# Side-chain edits in a minibinder against a Xenorhabdus Sel1 repeat protein

A phenylalanine, surrounded by other aromatic and aliphatic side chains, lay at the heart of the binding site on this Sel1 repeat family protein from Xenorhabdus. The target sequence may represent one domain of the protein, and the starting design was a 67-residue minibinder.

Target sequence: MDEKTHIEILHALANSGHIGAQYELGTMYAEGKGVKQDYIKAKDWYEKAALQGDIDSQASLGFMYYNAEGIPQDYIKAKEWFEKAAAQGSAASQAFLGIMYYVLCIM

Starting binder sequence: MSERIKEIEEMIEIAEEEAEDFIKSEKQSPSSGNSPPVIQRFVEMFERLIEELREILEELEEEEAAQ

The two are predicted to dock like this:
Amino acid sequence: MDEKTHIEILHALANSGHIGAQYELGTMYAEGKGVKQDYIKAKDWYEKAALQGDIDSQASLGFMYYNAEGIPQDYIKAKEWFEKAAAQGSAASQAFLGIMYYVLCIM
Amino acid sequence: MSERIKEIEEMIEIAEEEAEDFIKSEKQSPSSGNSPPVIQRFVEMFERLIEELREILEELEEEEAAQ
């Protein structure tokens, strides 16, 4: 299967609600892999997966807001997304929230 | 300024302990809920956050020494 056909299938799966496809498209648009890089599209696909409970998409949104990856920096939204991932068992998100708190208190 | 430097030193120590505790726990029982690529990104971000704290600390120490 060539890359163009694979990407078309991913879009169809993501549009039908497949969480894994939505997360993968989010990553592809954030990195410009197989598609033209587009952070707004990455955010939109990650949000769809994250709202369905995808822990990796929740963490990825947290990073996008924290690092201002093609979108305005928003530490409040970053915190909220990391909290959602932590509530679902992301120990990494919980640890990051603790450290993030100290960094933001200094700033 | 000396008090702020002590606060930041304590924050760095706590952040380093949290990062080390997470890495140790992940080695023993990889059950963080995130996939390996996302875990690696967290590890890189822990290092980045600690470096930011150290950079702030270094700037404050330089300012104090210059007075």

All structures and binding effects described here were computed, and none was measured.

That phenylalanine, target F96, was contacted by F42, M45, F46 and L49 of the binder's second helix. The binder's first helix lay along target A91, A92, I99, Y102 and I106, while N34 and S35 in the connecting loop hydrogen-bonded to target D56. At each step, a script made one edit to the parent, meaning the best design so far, and the result was compared with that parent.

## 1. I14K

I14K, in the binder's first helix, was predicted to stabilize the complex. Both isoleucine and lysine packed against target Y102, so the contacts alone did not explain the gain. A flexible side chain with a charged tip may suit this position because it can lie against the ring while reaching water. The K14 design became the parent.

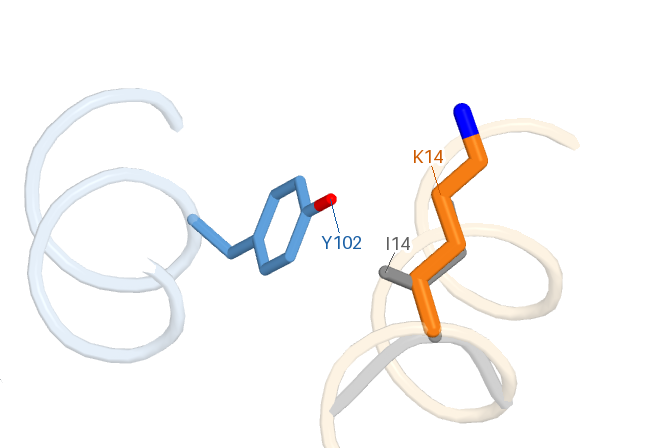
I14K beside target Y102, with the old side chain in gray, the new one in orange and target residues in blue. Only one of the repeated predictions is pictured each time, with dashes for its possible hydrogen bonds; some don't hold up in repeat predictions, and the text doesn't count them.

## 2. S32T

With S32T in the binder's loop, predicted affinity was essentially unchanged. The backbone of S32 had hydrogen-bonded to that of target A91, whereas threonine only grazed target G89 and S90. That bond therefore seemed to contribute little, and the parent was kept.

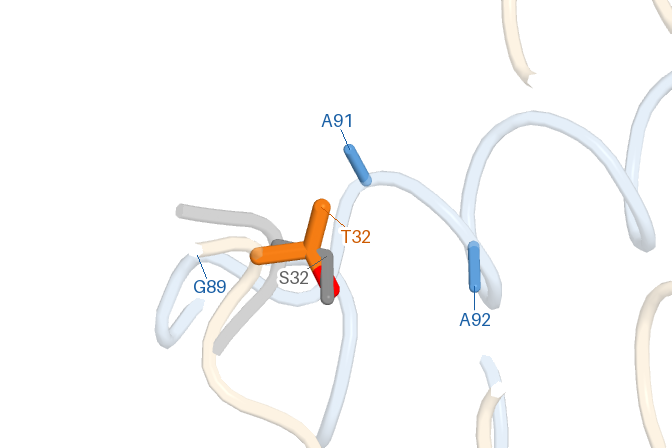
S32T with target G89, A91 and A92.

## 3. K14E

K14E was computed to be neutral. Glutamate packed on target Y102, as lysine had, and added a hydrogen bond to it. Since reversing the charge made little difference, the position probably favored a long polar side chain of either sign. K14 was retained.

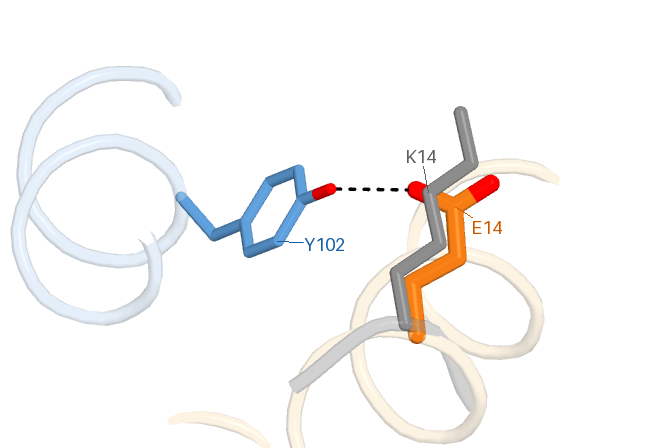
K14E next to target Y102.

## 4. R41N

Predicted affinity decreased with R41N in the binder's second helix. Arginine had packed on target F63 and formed a salt bridge with target E69, but asparagine kept only the F63 contact. A short, neutral amide was probably a poor substitute for arginine's long stem and broad, charged guanidinium group. The edit was dropped.

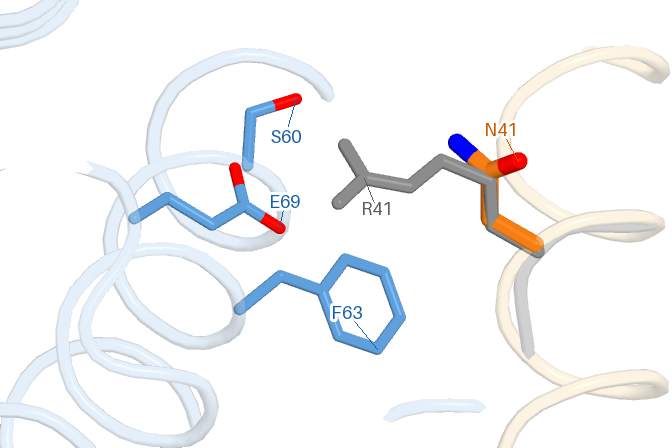
R41N with target S60, F63 and E69.

## 5. G33T

The loop edit G33T had no appreciable predicted effect on binding. Glycine had brushed target I55 and G89, while threonine made no lasting contact. Binder E18 also lost its packing on target I99, and binder S32 its backbone bond to target A91. These peripheral contacts appeared dispensable, and the parent stayed as it was.

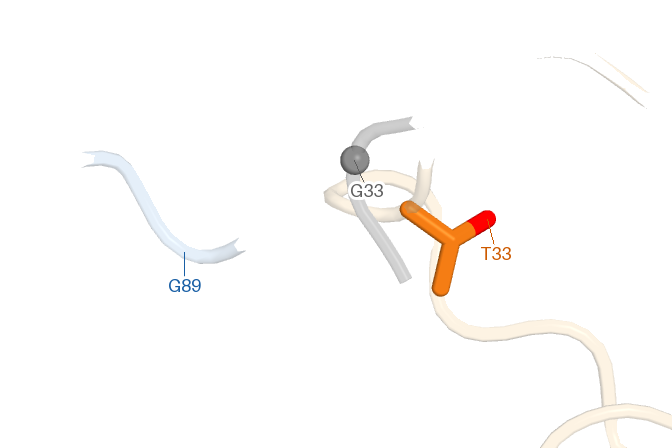
G33T near target G89.

## 6. S32H

S32H left the computed stability of the complex about the same. Serine's backbone bond to target A91 disappeared, and histidine found no consistent partner on the target. As with threonine, the result suggested that this loop position contributed little. Serine was kept.

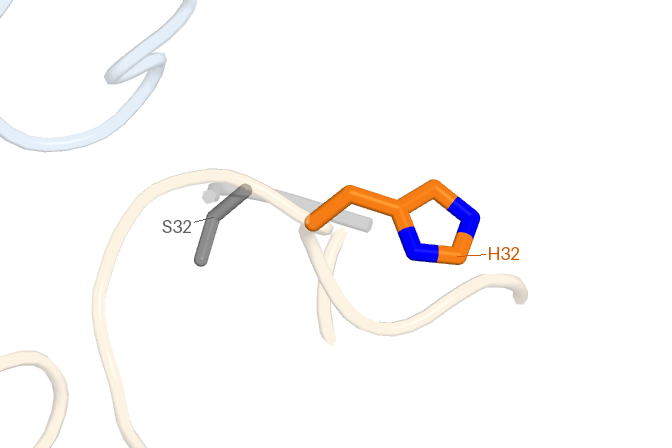
S32H, with the old binder laid onto the new pose and no target residue close enough to draw.

## 7. V38F

V38F was predicted to destabilize the complex strongly. In the parent, this valine of the second helix packed against target D56, the residue also engaged by the binder's loop. The variant could not be placed reliably on the target, so its contacts could not be interpreted. A phenyl ring was plausibly too large for the space, and the edit was discarded.

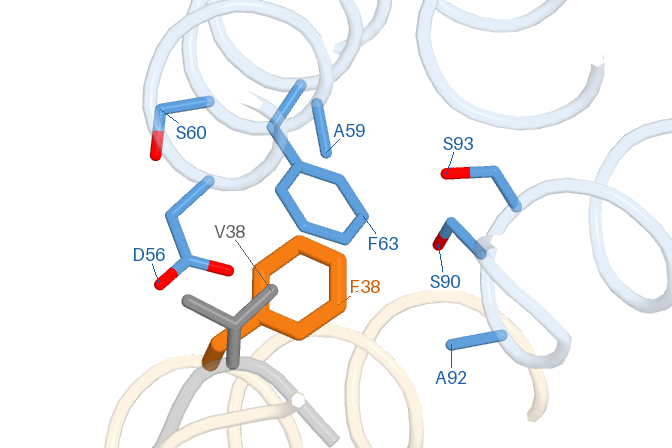
V38F with target D56, A59, S60, F63, S90, A92 and S93.

## 8. M45A

M45A, also in the second helix, was computed to be unfavorable. Methionine had stretched across target F63, Y66, N67 and F96, whereas alanine reached only F63 and F96. Binder L49 lost its packing on target Y66 as well. Methionine's length and flexibility probably let it cover this aromatic surface as a methyl group could not, and M45 stayed.

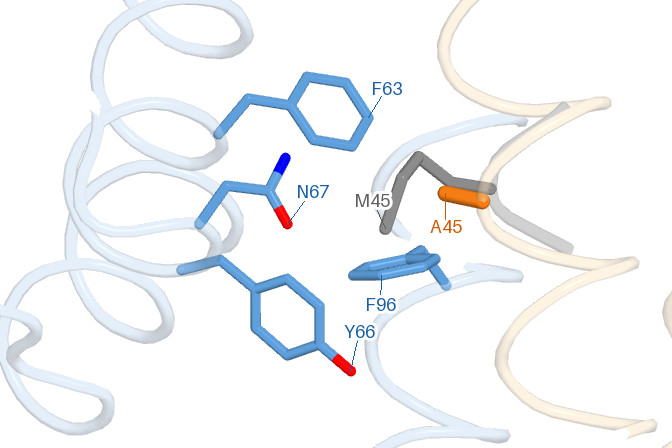
M45A with target F63, Y66, N67 and F96.

## 9. S31K

Predicted affinity barely moved with S31K. Neither serine nor lysine at this loop position touched the target persistently, so the added charge apparently had nothing to act on. The edit was not adopted.

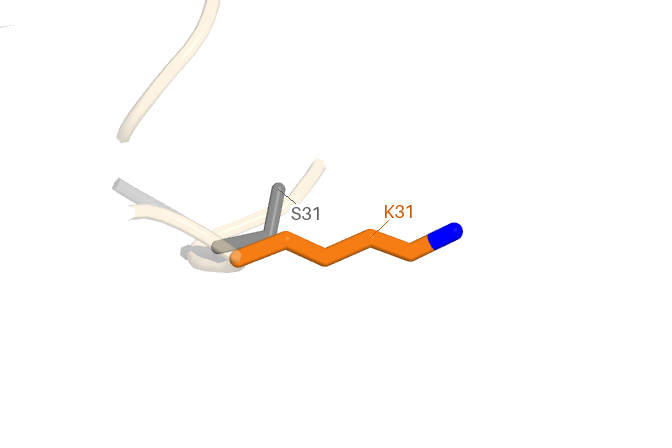
S31K, with no target residue near enough to be drawn.

## 10. L49T

L49T produced a large increase in predicted affinity. Leucine in the second helix had packed on target Y66, F96, I99 and V103, and threonine exchanged this packing for a hydrogen bond to Y66. Elsewhere, binder M11 gained contact with target C105 and binder V38 with target F63. Binder E18 shifted from target I99 to G98, and binder I56 left target I106.

These scattered changes suggested that the smaller side chain let the helices settle differently, although the effect of size could not be separated from that of the hydroxyl. The I14K/L49T design became the parent.

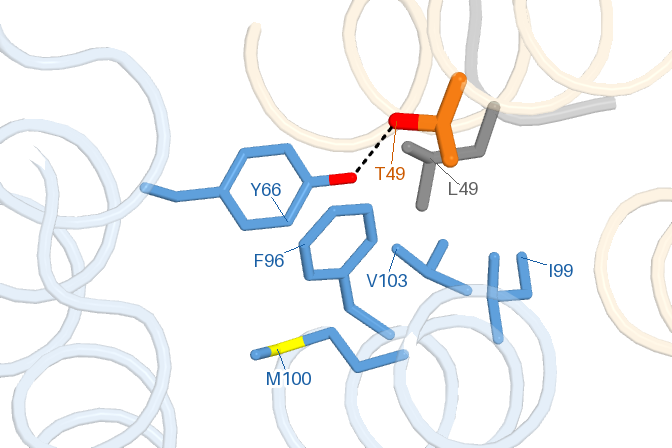
L49T with target Y66, F96, I99, M100 and V103.

## 11. E18I

E18I, in the first helix, was computed to be favorable. Glutamate had packed only on target G98, while isoleucine covered target A95, G98 and I99. A branched hydrocarbon probably suited this nonpolar patch better than a carboxylate, which is costly to remove from water. Binder R48 also gained a hydrogen bond to target N67, and binder V38 lost contact with target F63. The edit was carried forward, making I14K/E18I/L49T the parent.

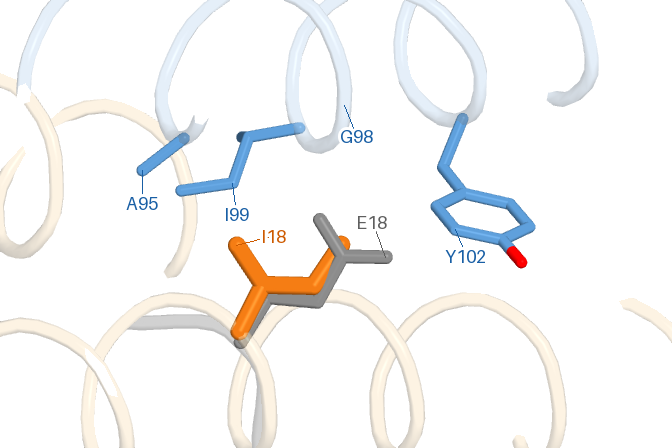
E18I with target A95, G98, I99 and Y102.

## 12. V38A

V38A was predicted neither to stabilize nor to destabilize the complex. Valine's packing on target D56 dwindled to a glancing contact. Binder N34 lost its hydrogen bond to the backbone of target I55 and binder R48 its bond to target N67, while binder T49 gained packing on target I99. Together with V38F, this suggested a position with room only for small side chains. Valine remained.

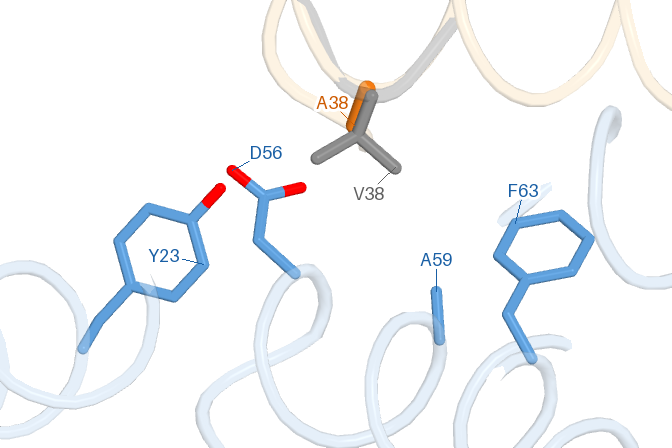
V38A with target Y23, D56, A59 and F63.

## 13. F42A

F42A lowered predicted affinity. The ring, on the second helix, had filled a pocket lined by target A59, F63, F82, A92, S93 and F96, of which alanine touched only F63. The first helix also changed partners: binder M11 moved from target Y102 and C105 to V103 and L104, binder A15 reached target V103, and binder I8 left target I106. Emptying the pocket was the likeliest cause of the decrease, and F42 was kept.

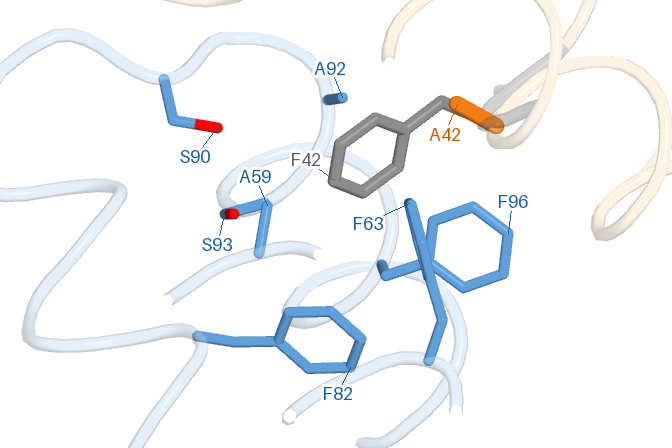
F42A with target A59, F63, F82, S90, A92, S93 and F96.

## 14. S32T

S32T, now made in the I14K/E18I/L49T parent, was computed to be neutral. Serine only skimmed target G89, and threonine just as lightly touched target G89 and A91. The extra methyl group apparently found nothing useful to pack against, and the parent was unchanged.

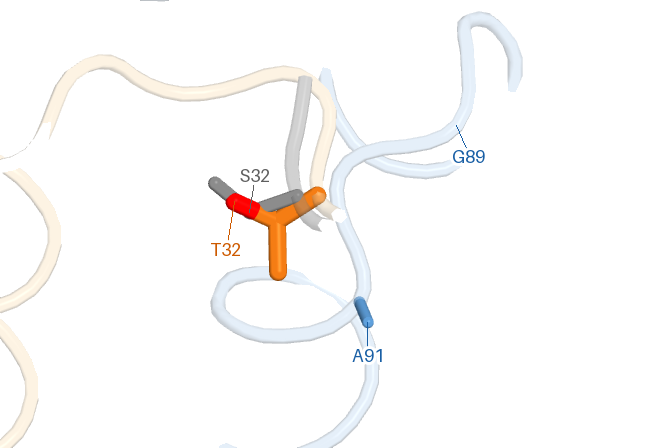
S32T beside target G89 and A91.

## 15. R41L

Predicted affinity fell sharply with R41L. Leucine preserved arginine's packing on target F63 but could not form the salt bridge to target E69. Binder M11 lost contact with target C105 and binder L53 with target I106, while binder T49 gained target I99. Hydrophobic packing alone seemed unable to replace arginine here, perhaps because it left the nearby carboxylate without a partner. The edit was rejected.

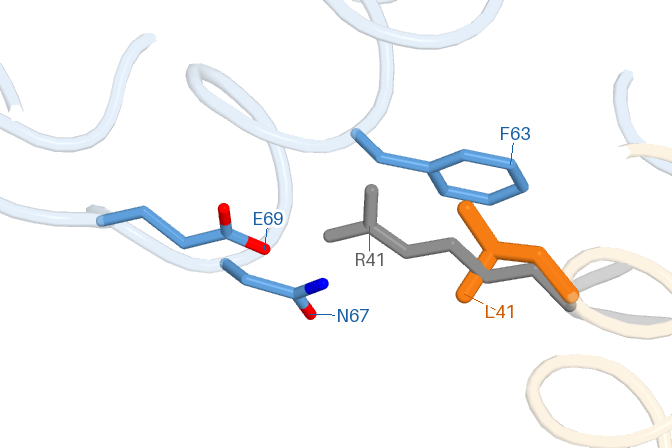
R41L with target F63, N67 and E69.

## 16. F46Q

F46Q was computed to be strongly unfavorable. Phenylalanine in the second helix had packed on target A95, F96 and I99, and glutamine kept only the last two. Binder M45 lost target N67, while binder V38 gained target F63 and binder T49 gained target V103. Replacing an aromatic ring with a polar amide in such nonpolar surroundings probably cost both packing and hydration. F46 was retained.

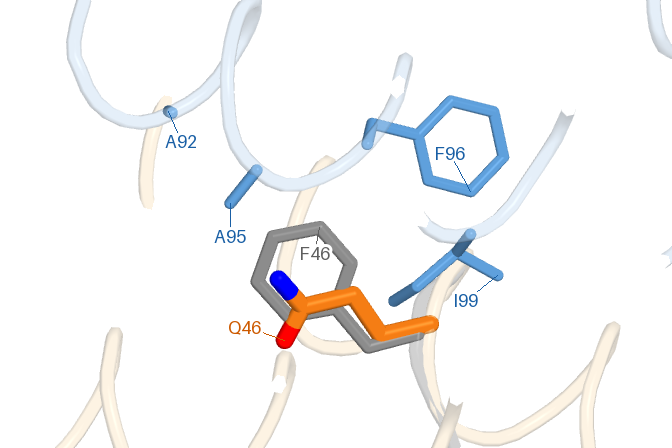
F46Q with target A92, A95, F96 and I99.

## 17. A19D

A19D, in the first helix, was predicted to destabilize the complex. Alanine and aspartate both made only marginal contact with target I99. Binder M11 lost target C105, while binder T49, L53 and I56 gained target I99, Y102 and I106, respectively. These contacts offered no clear explanation, but aspartate forms helices less readily than alanine and may have been poorly hydrated here. The parent was kept.

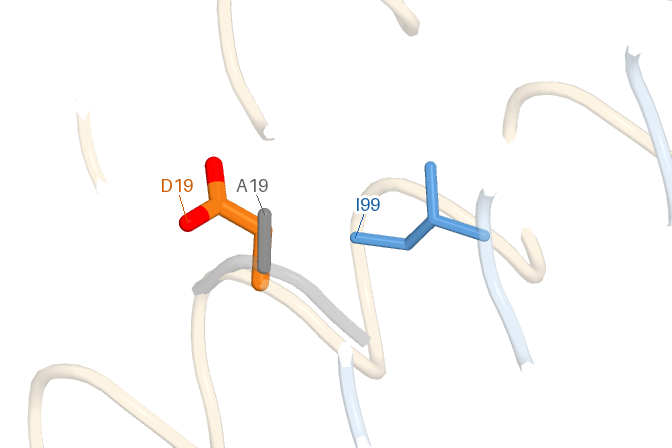
A19D near target I99.

## 18. R41K

R41K decreased predicted affinity. Lysine reproduced both the packing on target F63 and the salt bridge to target E69, although binder M11 lost contact with target C105. A positive charge therefore seemed insufficient. Arginine's greater reach and flat guanidinium group, which can donate several hydrogen bonds, may explain why it outperformed lysine, asparagine and leucine. R41 stayed.

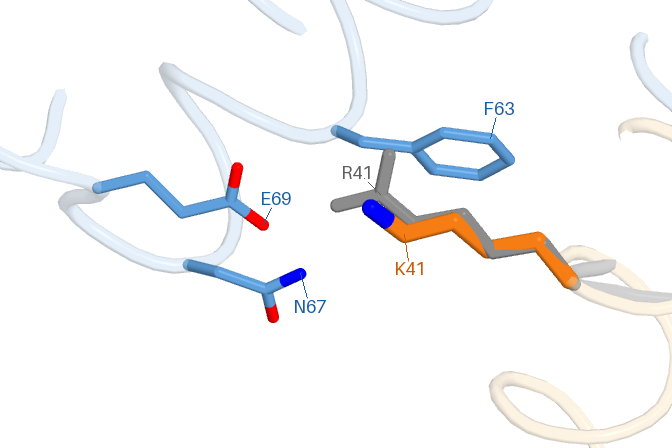
R41K with target F63, N67 and E69.

## The best design and the target's preferences

The best design was I14K/E18I/L49T, whose predicted affinity was far higher than that of the starting binder and whose interface was modelled with confidence.

Final binder sequence: MSERIKEIEEMIEKAEEIAEDFIKSEKQSPSSGNSPPVIQRFVEMFERTIEELREILEELEEEEAAQ

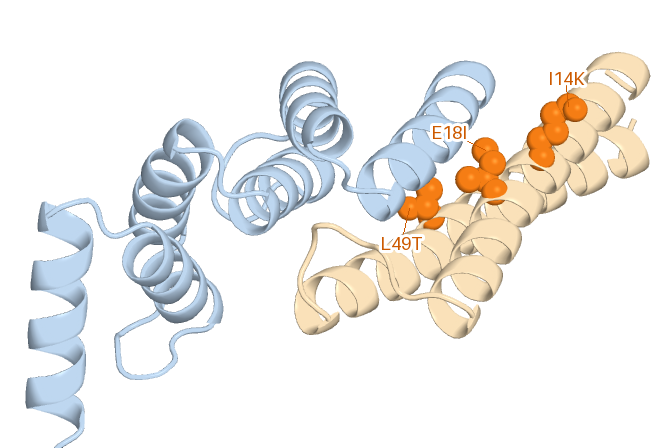
The whole final complex, with the target in pale blue, the binder in pale orange and the side chains that differ from the start as orange spheres.

The predictions favored a hydrophobic center on the binder's second helix, with aromatic F42 in the pocket bounded by target F63, F82 and F96, aromatic F46 against target A95, F96 and I99, and a long M45 reaching target Y66. Beside this center, they favored arginine at binder position 41, facing target E69. Threonine was much preferred to leucine at binder position 49, although its hydrogen bond to target Y66 was not among the final model's contacts and may not have been the reason.

On the first helix, the predictions favored a nonpolar side chain at position 18, over target A95, G98 and I99, and a long charged one at position 14, beside target Y102. The edits at loop positions 31 to 33 made little computed difference. Binder N34 and S35 still hydrogen-bonded to target D56 in the final model but were never varied.

The changes to avoid in the binder, according to the predictions, were a bulky ring at 38, truncation at 42 or 45, a polar amide at 46, aspartate at 19, and the replacement of R41, even by lysine.